Side-chain substitutions in a minibinder against DNA-binding protein HU-beta

The binder covers a patch of the DNA-binding protein HU-beta where exposed valines, on a loop and a helix, lie among arginine and aspartate side chains. It is an 86-residue helical minibinder that meets this surface with its first two helices. All structures and outcomes here are computational predictions, and none has been tested by experiment.

Target sequence: MNQRELAWQVAKQLDYNKADVEEIIDCFLRNITTAMAAGEKVRLVGFGIFETHNRAGREGRNPQTGEKIFIPETKTPAFIAGRVLKDAVKHTPQTETPPLS

Starting binder sequence: SELDEMQSRVSLLYIETQKEAEQIKDPKARRRRLRILRDSLMEYEEKVEEAGDNDEALRKIAEKYAEVFEKMLKTVEALLEEEENQ

A model of the two together, with the target as the first chain:
């Protein structure tokens, strides 16, 4: 399933215009990107957290010469799945209750 | 752990309630139920975050919200049953 197919599924479920939903979803993703680039976390209830992980600058060595080098700080985007999402992927929710004990 | 099982129960009650609420035919009732459900999950997740590693607090929070979502599930099931019998 690609982004367009997902948007059309949302549009059908809500009885909304397909093109409008495509634009909303595109804008939604852009806003997550902008927030993360600014160092903000984006917490989505029942889904997860979009955040950046920083690796501090550190000393390293050139493996061929042994010379000290500086490895600069890097930022990596990450997604931390929330508990509801993890449980939904692991189980099929319905009226039956899985064994808890 | 017991705490892990209690927290999984909260999640699964939420998931089932959401799945059932999606089946409500009346658009206004469906939207209202889904909004209330999401807001309650947000409250639950905020309280879990605030509790941190305090297991006693986490247990009490999980017990409270299992009851909250269980009542919501019963409300949604009653609405669906009413729609089926119209």
């Amino acid at each position: 399933m690609n982004q367009r197919e997902l948007a059309w599924q949302v549009a059908k479920q809500l009885d909304y215009n397909k093109a409008d939903v495509e634009e909303i979803i595109d804008c939604f993703l852009r806003n997550i990107t902008t927030a993360m680039a600014a160092g903000e976390k984006v917490r989505l209830v029942g889904f997860g957290i979009f955040e950046t992980h920083n690796r501090a600058g550190r000393e390293g060595r050139n493996p061929q010469t042994g010379e000290k080098i500086f490895i600069p700080e890097t930022k990596t985007p990450a997604f931390i799945a929330g508990r509801v999402l993890k449980d939904a992927v692991k189980h099929t929710p319905q009226t039956e209750t899985p064994p808890l004990s | 752990s017991e705490l892990d099982e209690m927290q999984s129960r909260v999640s699964l009650l939420y998931i089932e309630t959401q799945k059932e609420a999606e089946q409500i035919k009346d658009p206004k009732a469906r939207r209202r139920r889904l909004r209330i459900l999401r807001d309650s999950l947000m409250e639950y997740e905020e309280k879990v975050e605030e509790a941190g590693d305090n297991d006693e607090a986490l247990r009490k929070i999980a017990e409270k919200y299992a009851e909250v979502f269980e009542k919501m599930l019963k409300t949604v099931e009653a609405l669906l049953e009413e729609e089926e019998n119209q």

Each round makes substitutions in the current lead, initially the starting binder, and is compared with it.

Round 1 tests S8T in the binder's first helix, where Ser8 hydrogen-bonds to target Arg83. Computed binding goes up, and the variant becomes the current lead. Thr8 keeps the hydrogen bond, while binder Gln7 stops packing against Arg83 and binder Ile15 against target Asp87. Threonine retains the hydroxyl and adds a methyl group, which may fill the site better.

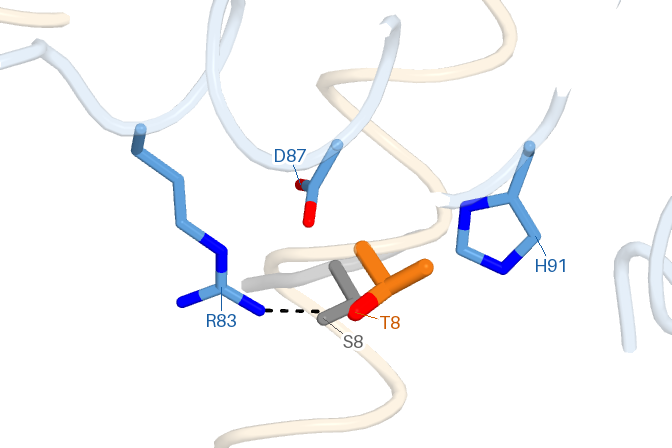
S8T near target Arg83, Asp87 and His91, with the old side chain gray, the new one orange and target residues blue. Only one of the repeated predictions is pictured each time, with dashes for its possible hydrogen bonds; the text follows the consensus of the predictions, so the two can differ.

Round 2 makes L41I in the second helix, at a leucine resting against target Val45 and Val84. Computed binding goes down sharply. Ile41 reaches only Val84. The two side chains have the same volume, so branching closer to the backbone probably gives the wrong shape to span the valines.

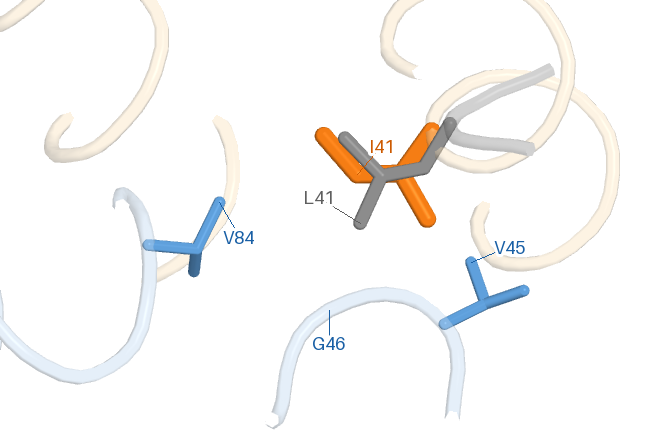
L41I with target Val45, Gly46 and Val84.

In round 3, I15F replaces a first-helix isoleucine that lies against target Val84 and Ala88. Computed binding goes down. Phe15 keeps Ala88 but loses Val84, although binder Leu12 gains contact with target Asp87. The ring may be too bulky to settle there.

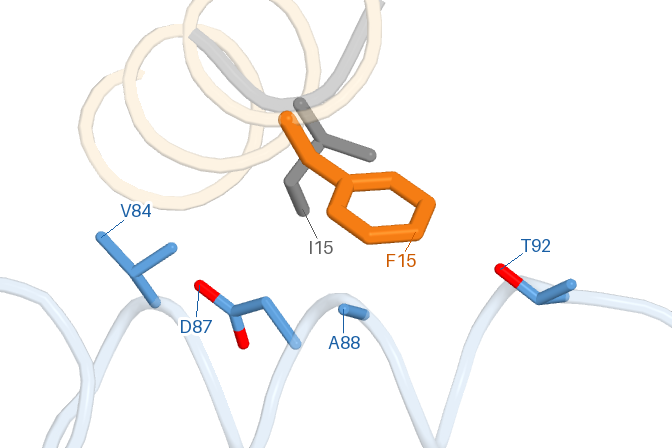
I15F with target Val84, Asp87, Ala88 and Thr92.

Round 4 applies Q7R to a glutamine hydrogen-bonded to target Arg83. Computed binding is essentially unchanged, and the lead stays. Arg7 trades that bond for a positive charge near the target's own. The position seems tolerant, perhaps because flexible side chains can keep their charges solvated.

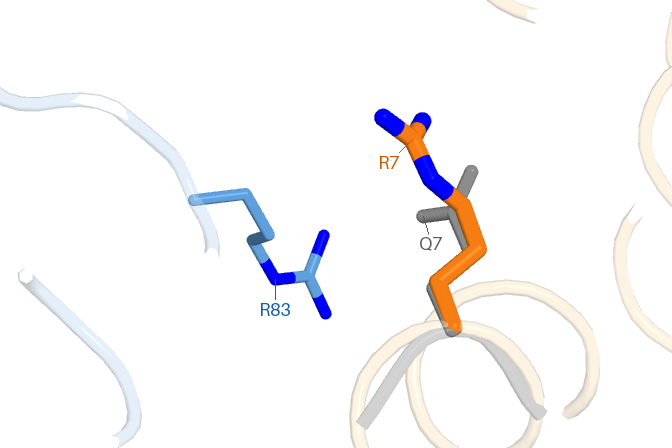
Q7R beside target Arg83.

R31Y, in round 5, alters a second-helix arginine that only grazes target Tyr16. Computed binding holds about level, so the substitution is not kept. Tyr31 has no persistent partner on the target, and there was probably little to lose.

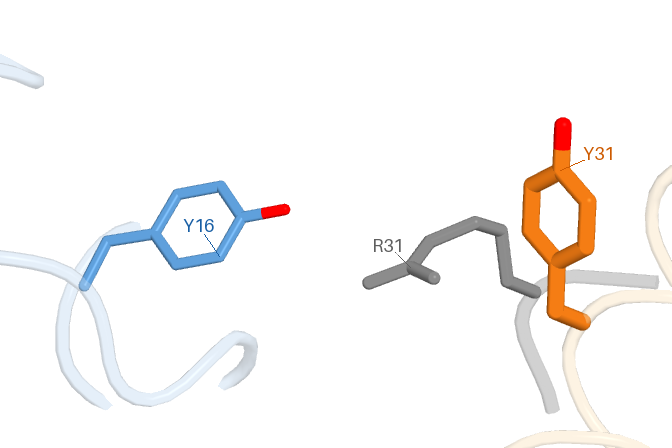
R31Y near target Tyr16.

Round 6 combines D4E+S11M+R30D+R31M. Binder Asp4 forms a salt bridge and a backbone hydrogen bond with target Arg83, while Ser11 sits against target Val84 and Asp87 and hydrogen-bonds to the latter. Arg30 has no stable contact, and Arg31 brushes target Tyr16. Computed binding goes down steeply, and the binder can no longer be placed reliably. Methionine cannot replace the serine hydroxyl, but no single substitution can be blamed.

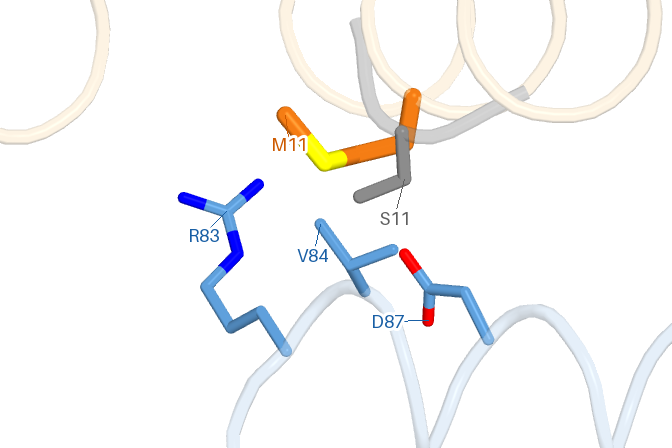
S11M with target Arg83, Val84 and Asp87.

Round 7 brings R9Q+I15L+K19E+R31P. Of the binder residues replaced, Ile15 contacts target Val84 and Ala88, Arg31 skims target Tyr16, and Arg9 and Lys19 have no regular partner. The result is a large drop in computed binding, with no dependable docked structure. Proline may disrupt the second helix, though its effect is not isolated.

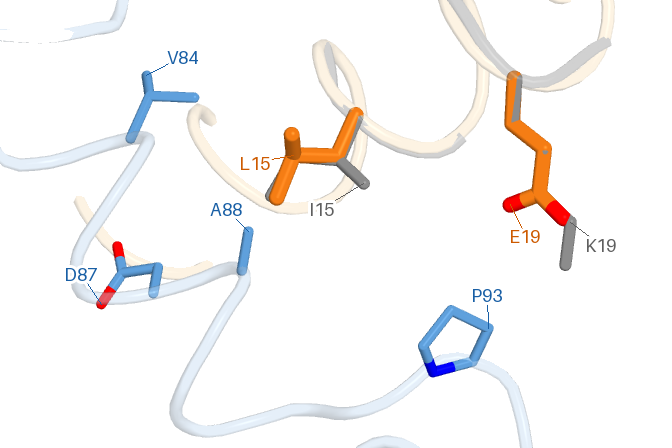
I15L and K19E, overlaid on the earlier design's pose, with target Val84, Asp87, Ala88 and Pro93.

Round 8 tries Q7D+S11Y+L12Q+E49D. In the lead, Gln7 bonds to target Arg83, Ser11 meets target Val84 and Asp87, Leu12 leans on target His91, and Glu49 forms a salt bridge with target Arg43. Computed binding goes far down, leaving the binder's position uncertain. A large ring in the serine's place and a polar amide in the leucine's are both plausible causes.

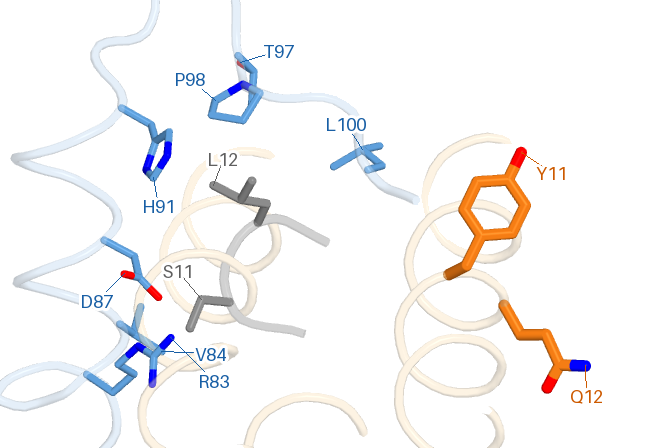
S11Y and L12Q, overlaid on the earlier design's pose, with target Arg83, Val84, Asp87, His91, Thr97, Pro98 and Leu100.

In round 9 the substitutions are D4L+Q7A+R38K+E49R. Binder Asp4 and Gln7 engage target Arg83, Arg38 lightly touches target Val45, and Glu49 pairs with target Arg43. Computed binding again goes down heavily, and no reliable complex emerges. Both acids facing target arginines are gone, one replaced by a like charge, which may together explain the loss.

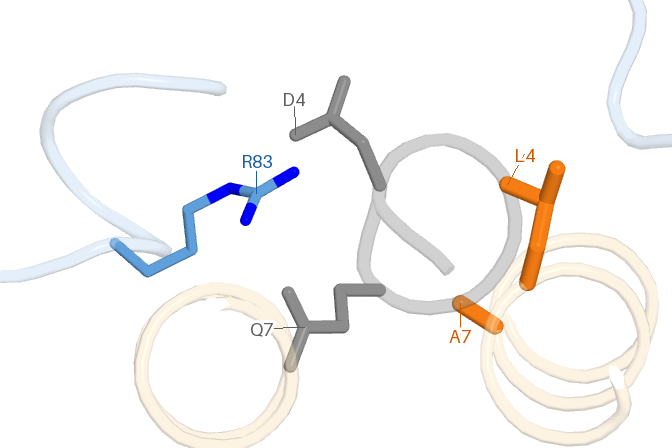
D4L and Q7A, overlaid on the earlier design's pose, beside target Arg83.

Round 10 makes R9W, at a first-helix arginine with no lasting target contact in the lead. Computed binding goes down. Trp9 finds no steady partner either, so the contacts do not explain the decline.

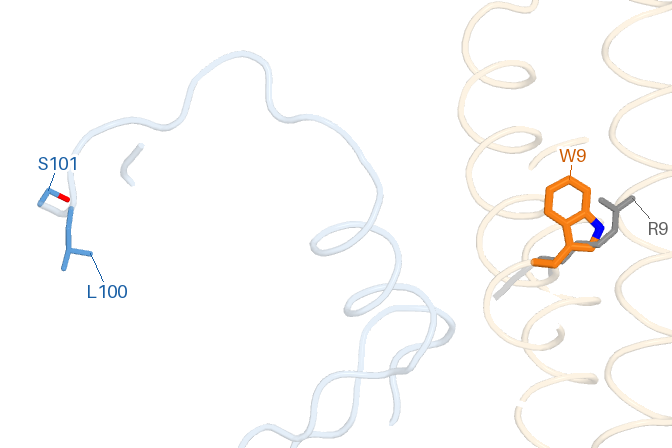
R9W near target Leu100 and Ser101.

Round 11 pairs K19L+L41I. Binder Lys19 makes no consistent contact, whereas Leu41 spans target Val45 and Val84. Computed binding goes down by a wide margin, and the docking becomes unreliable. L41I alone caused a large loss in round 2, so it is the likely cause, and K19L cannot be judged.

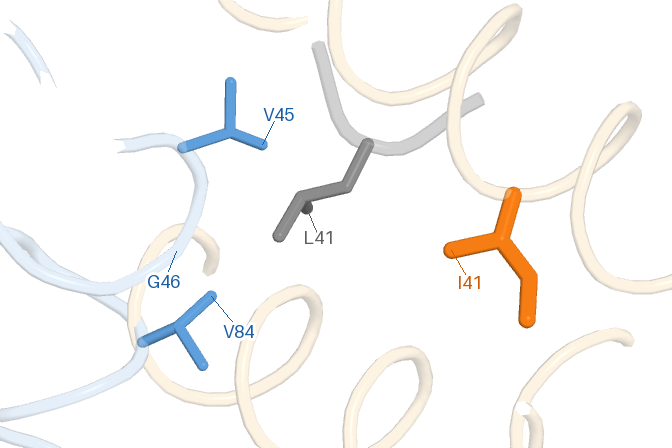
L41I, overlaid on the earlier design's pose, with target Val45, Gly46 and Val84.

Round 12 introduces T8R+S11T+R38E+E49D. Binder Thr8 hydrogen-bonds to target Arg83, Ser11 engages target Val84 and Asp87, Arg38 grazes target Val45, and Glu49 pairs with target Arg43. A steep fall in computed binding follows, with no trustworthy placement. Arg8 may crowd and repel Arg83, and even threonine may be too large at position 11, but these effects cannot be separated.

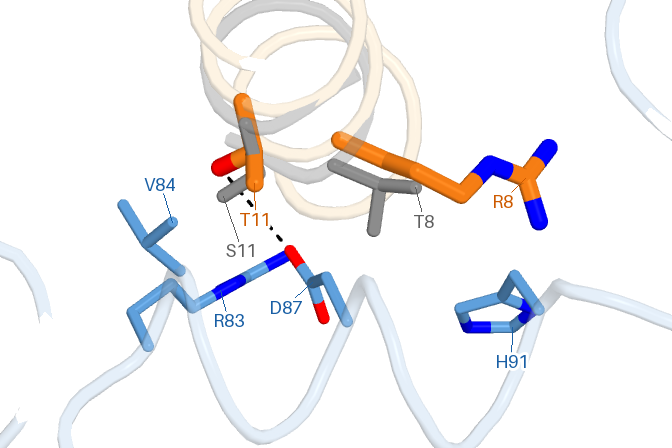
S11T and T8R with target Arg83, Val84, Asp87 and His91.

Round 13 tests Q7R+I15V+E22I+R38F. Binder Gln7 bonds to target Arg83, Ile15 lies on target Val84 and Ala88, Glu22 has no fixed partner, and Arg38 just reaches target Val45. Computed binding goes up, and all four substitutions pass into the current lead. Phe38 now packs against Val45 and Ile22 against target Gln13, while Val15 only brushes its neighbours and Arg7 sits near the like-charged Arg83.

Elsewhere, binder Thr8 gains contact with target Asp87, binder Arg30 lies against target Leu14 and hydrogen-bonds to its backbone, and binder Leu41 loses Val84. The new nonpolar packing is a plausible source of the gain, since Q7R alone changed little, but no one substitution can be credited.

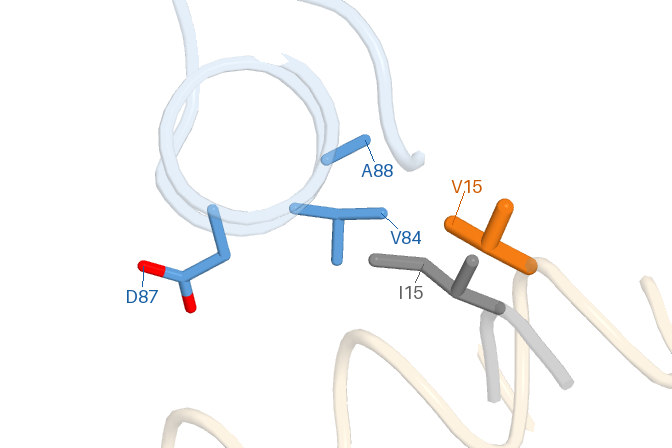
I15V with target Val84, Asp87 and Ala88.

Round 14 makes K60R in the binder's third helix, at a lysine away from the target. Computed binding barely moves, and the lead is retained. Arg60 keeps the charge and likewise touches nothing on the target.

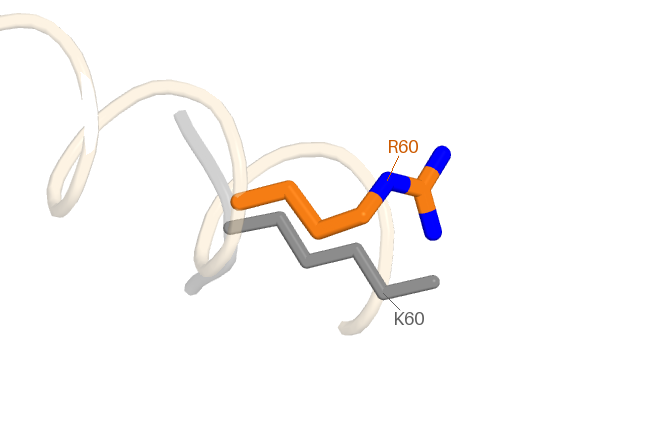
K60R, with no target residue close enough to be drawn.

Round 15 applies E45H+E49A to the second helix. Binder Glu45 hydrogen-bonds to the backbone of target Gly46, and Glu49 forms the salt bridge with target Arg43. Computed binding goes down drastically, and the model cannot settle on a complex. Removing both carboxylates probably leaves this end of the helix without a polar anchor.

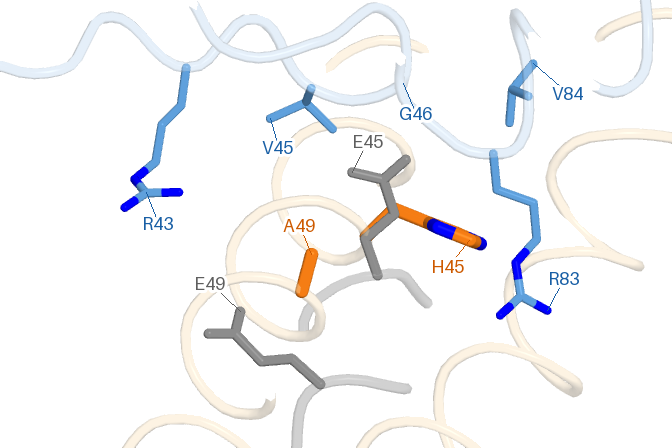
E45H and E49A with target Arg43, Val45, Gly46, Arg83 and Val84.

Round 16 combines E20R+M42E. Binder Glu20 has no sustained target contact, and Met42 rests on target Val45. Computed binding goes up, and both substitutions are kept. Glu42 still lies against Val45, presumably through its methylene groups, and Arg20 has no steady partner. The contacts do not account for the gain, particularly as the salt bridge from binder Glu49 to target Arg43 disappears. That loss suggests Glu45 was the more important residue in round 15.

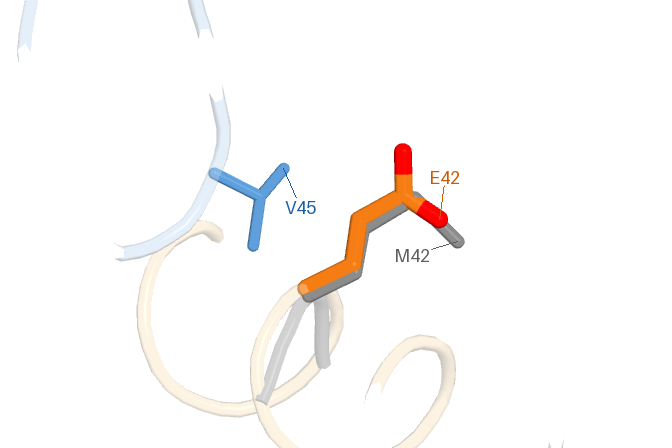
M42E beside target Val45.

This variant is the best overall, carrying Q7R+S8T+I15V+E20R+E22I+R38F+M42E. Its computed binding is far above that of the starting binder, and its interface is predicted with confidence.

Final binder sequence: SELDEMRTRVSLLYVETQKRAIQIKDPKARRRRLRILFDSLEEYEEKVEEAGDNDEALRKIAEKYAEVFEKMLKTVEALLEEEENQ

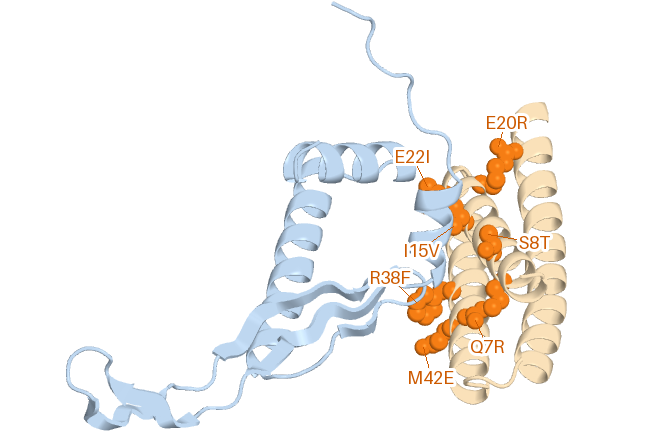
The final complex, with the target pale blue, the binder pale orange and side chains that differ from the start as orange spheres.

The predictions favor a binder that covers the target's valines and anchors itself with polar groups around them. Target Val45 is best served by leucine at binder position 41, joined in the best design by Phe38 and the stem of Glu42, while binder Tyr14 covers target Val84. On the target helix, the favored arrangement is an acid at binder position 4 and threonine at 8 for Arg83, a small hydroxyl at 11 for Asp87, and leucine at 12 for His91. Binder Glu45 holds the backbone of target Gly46. At the edge, binder Ile22, Arg30 and Arg31 reach target Gln13, Leu14 and Tyr16, respectively. Apart from Thr8 and Leu41, these preferences rest on modelled contacts and combined substitutions.

The predictions argue against isoleucine at binder position 41, phenylalanine at 15 and tryptophan at 9, and against removing Glu45 and Glu49 together. Every combination that replaces Asp4 or Ser11 also fares badly, whereas positions 7, 31 and 60 tolerate the single substitutions tried.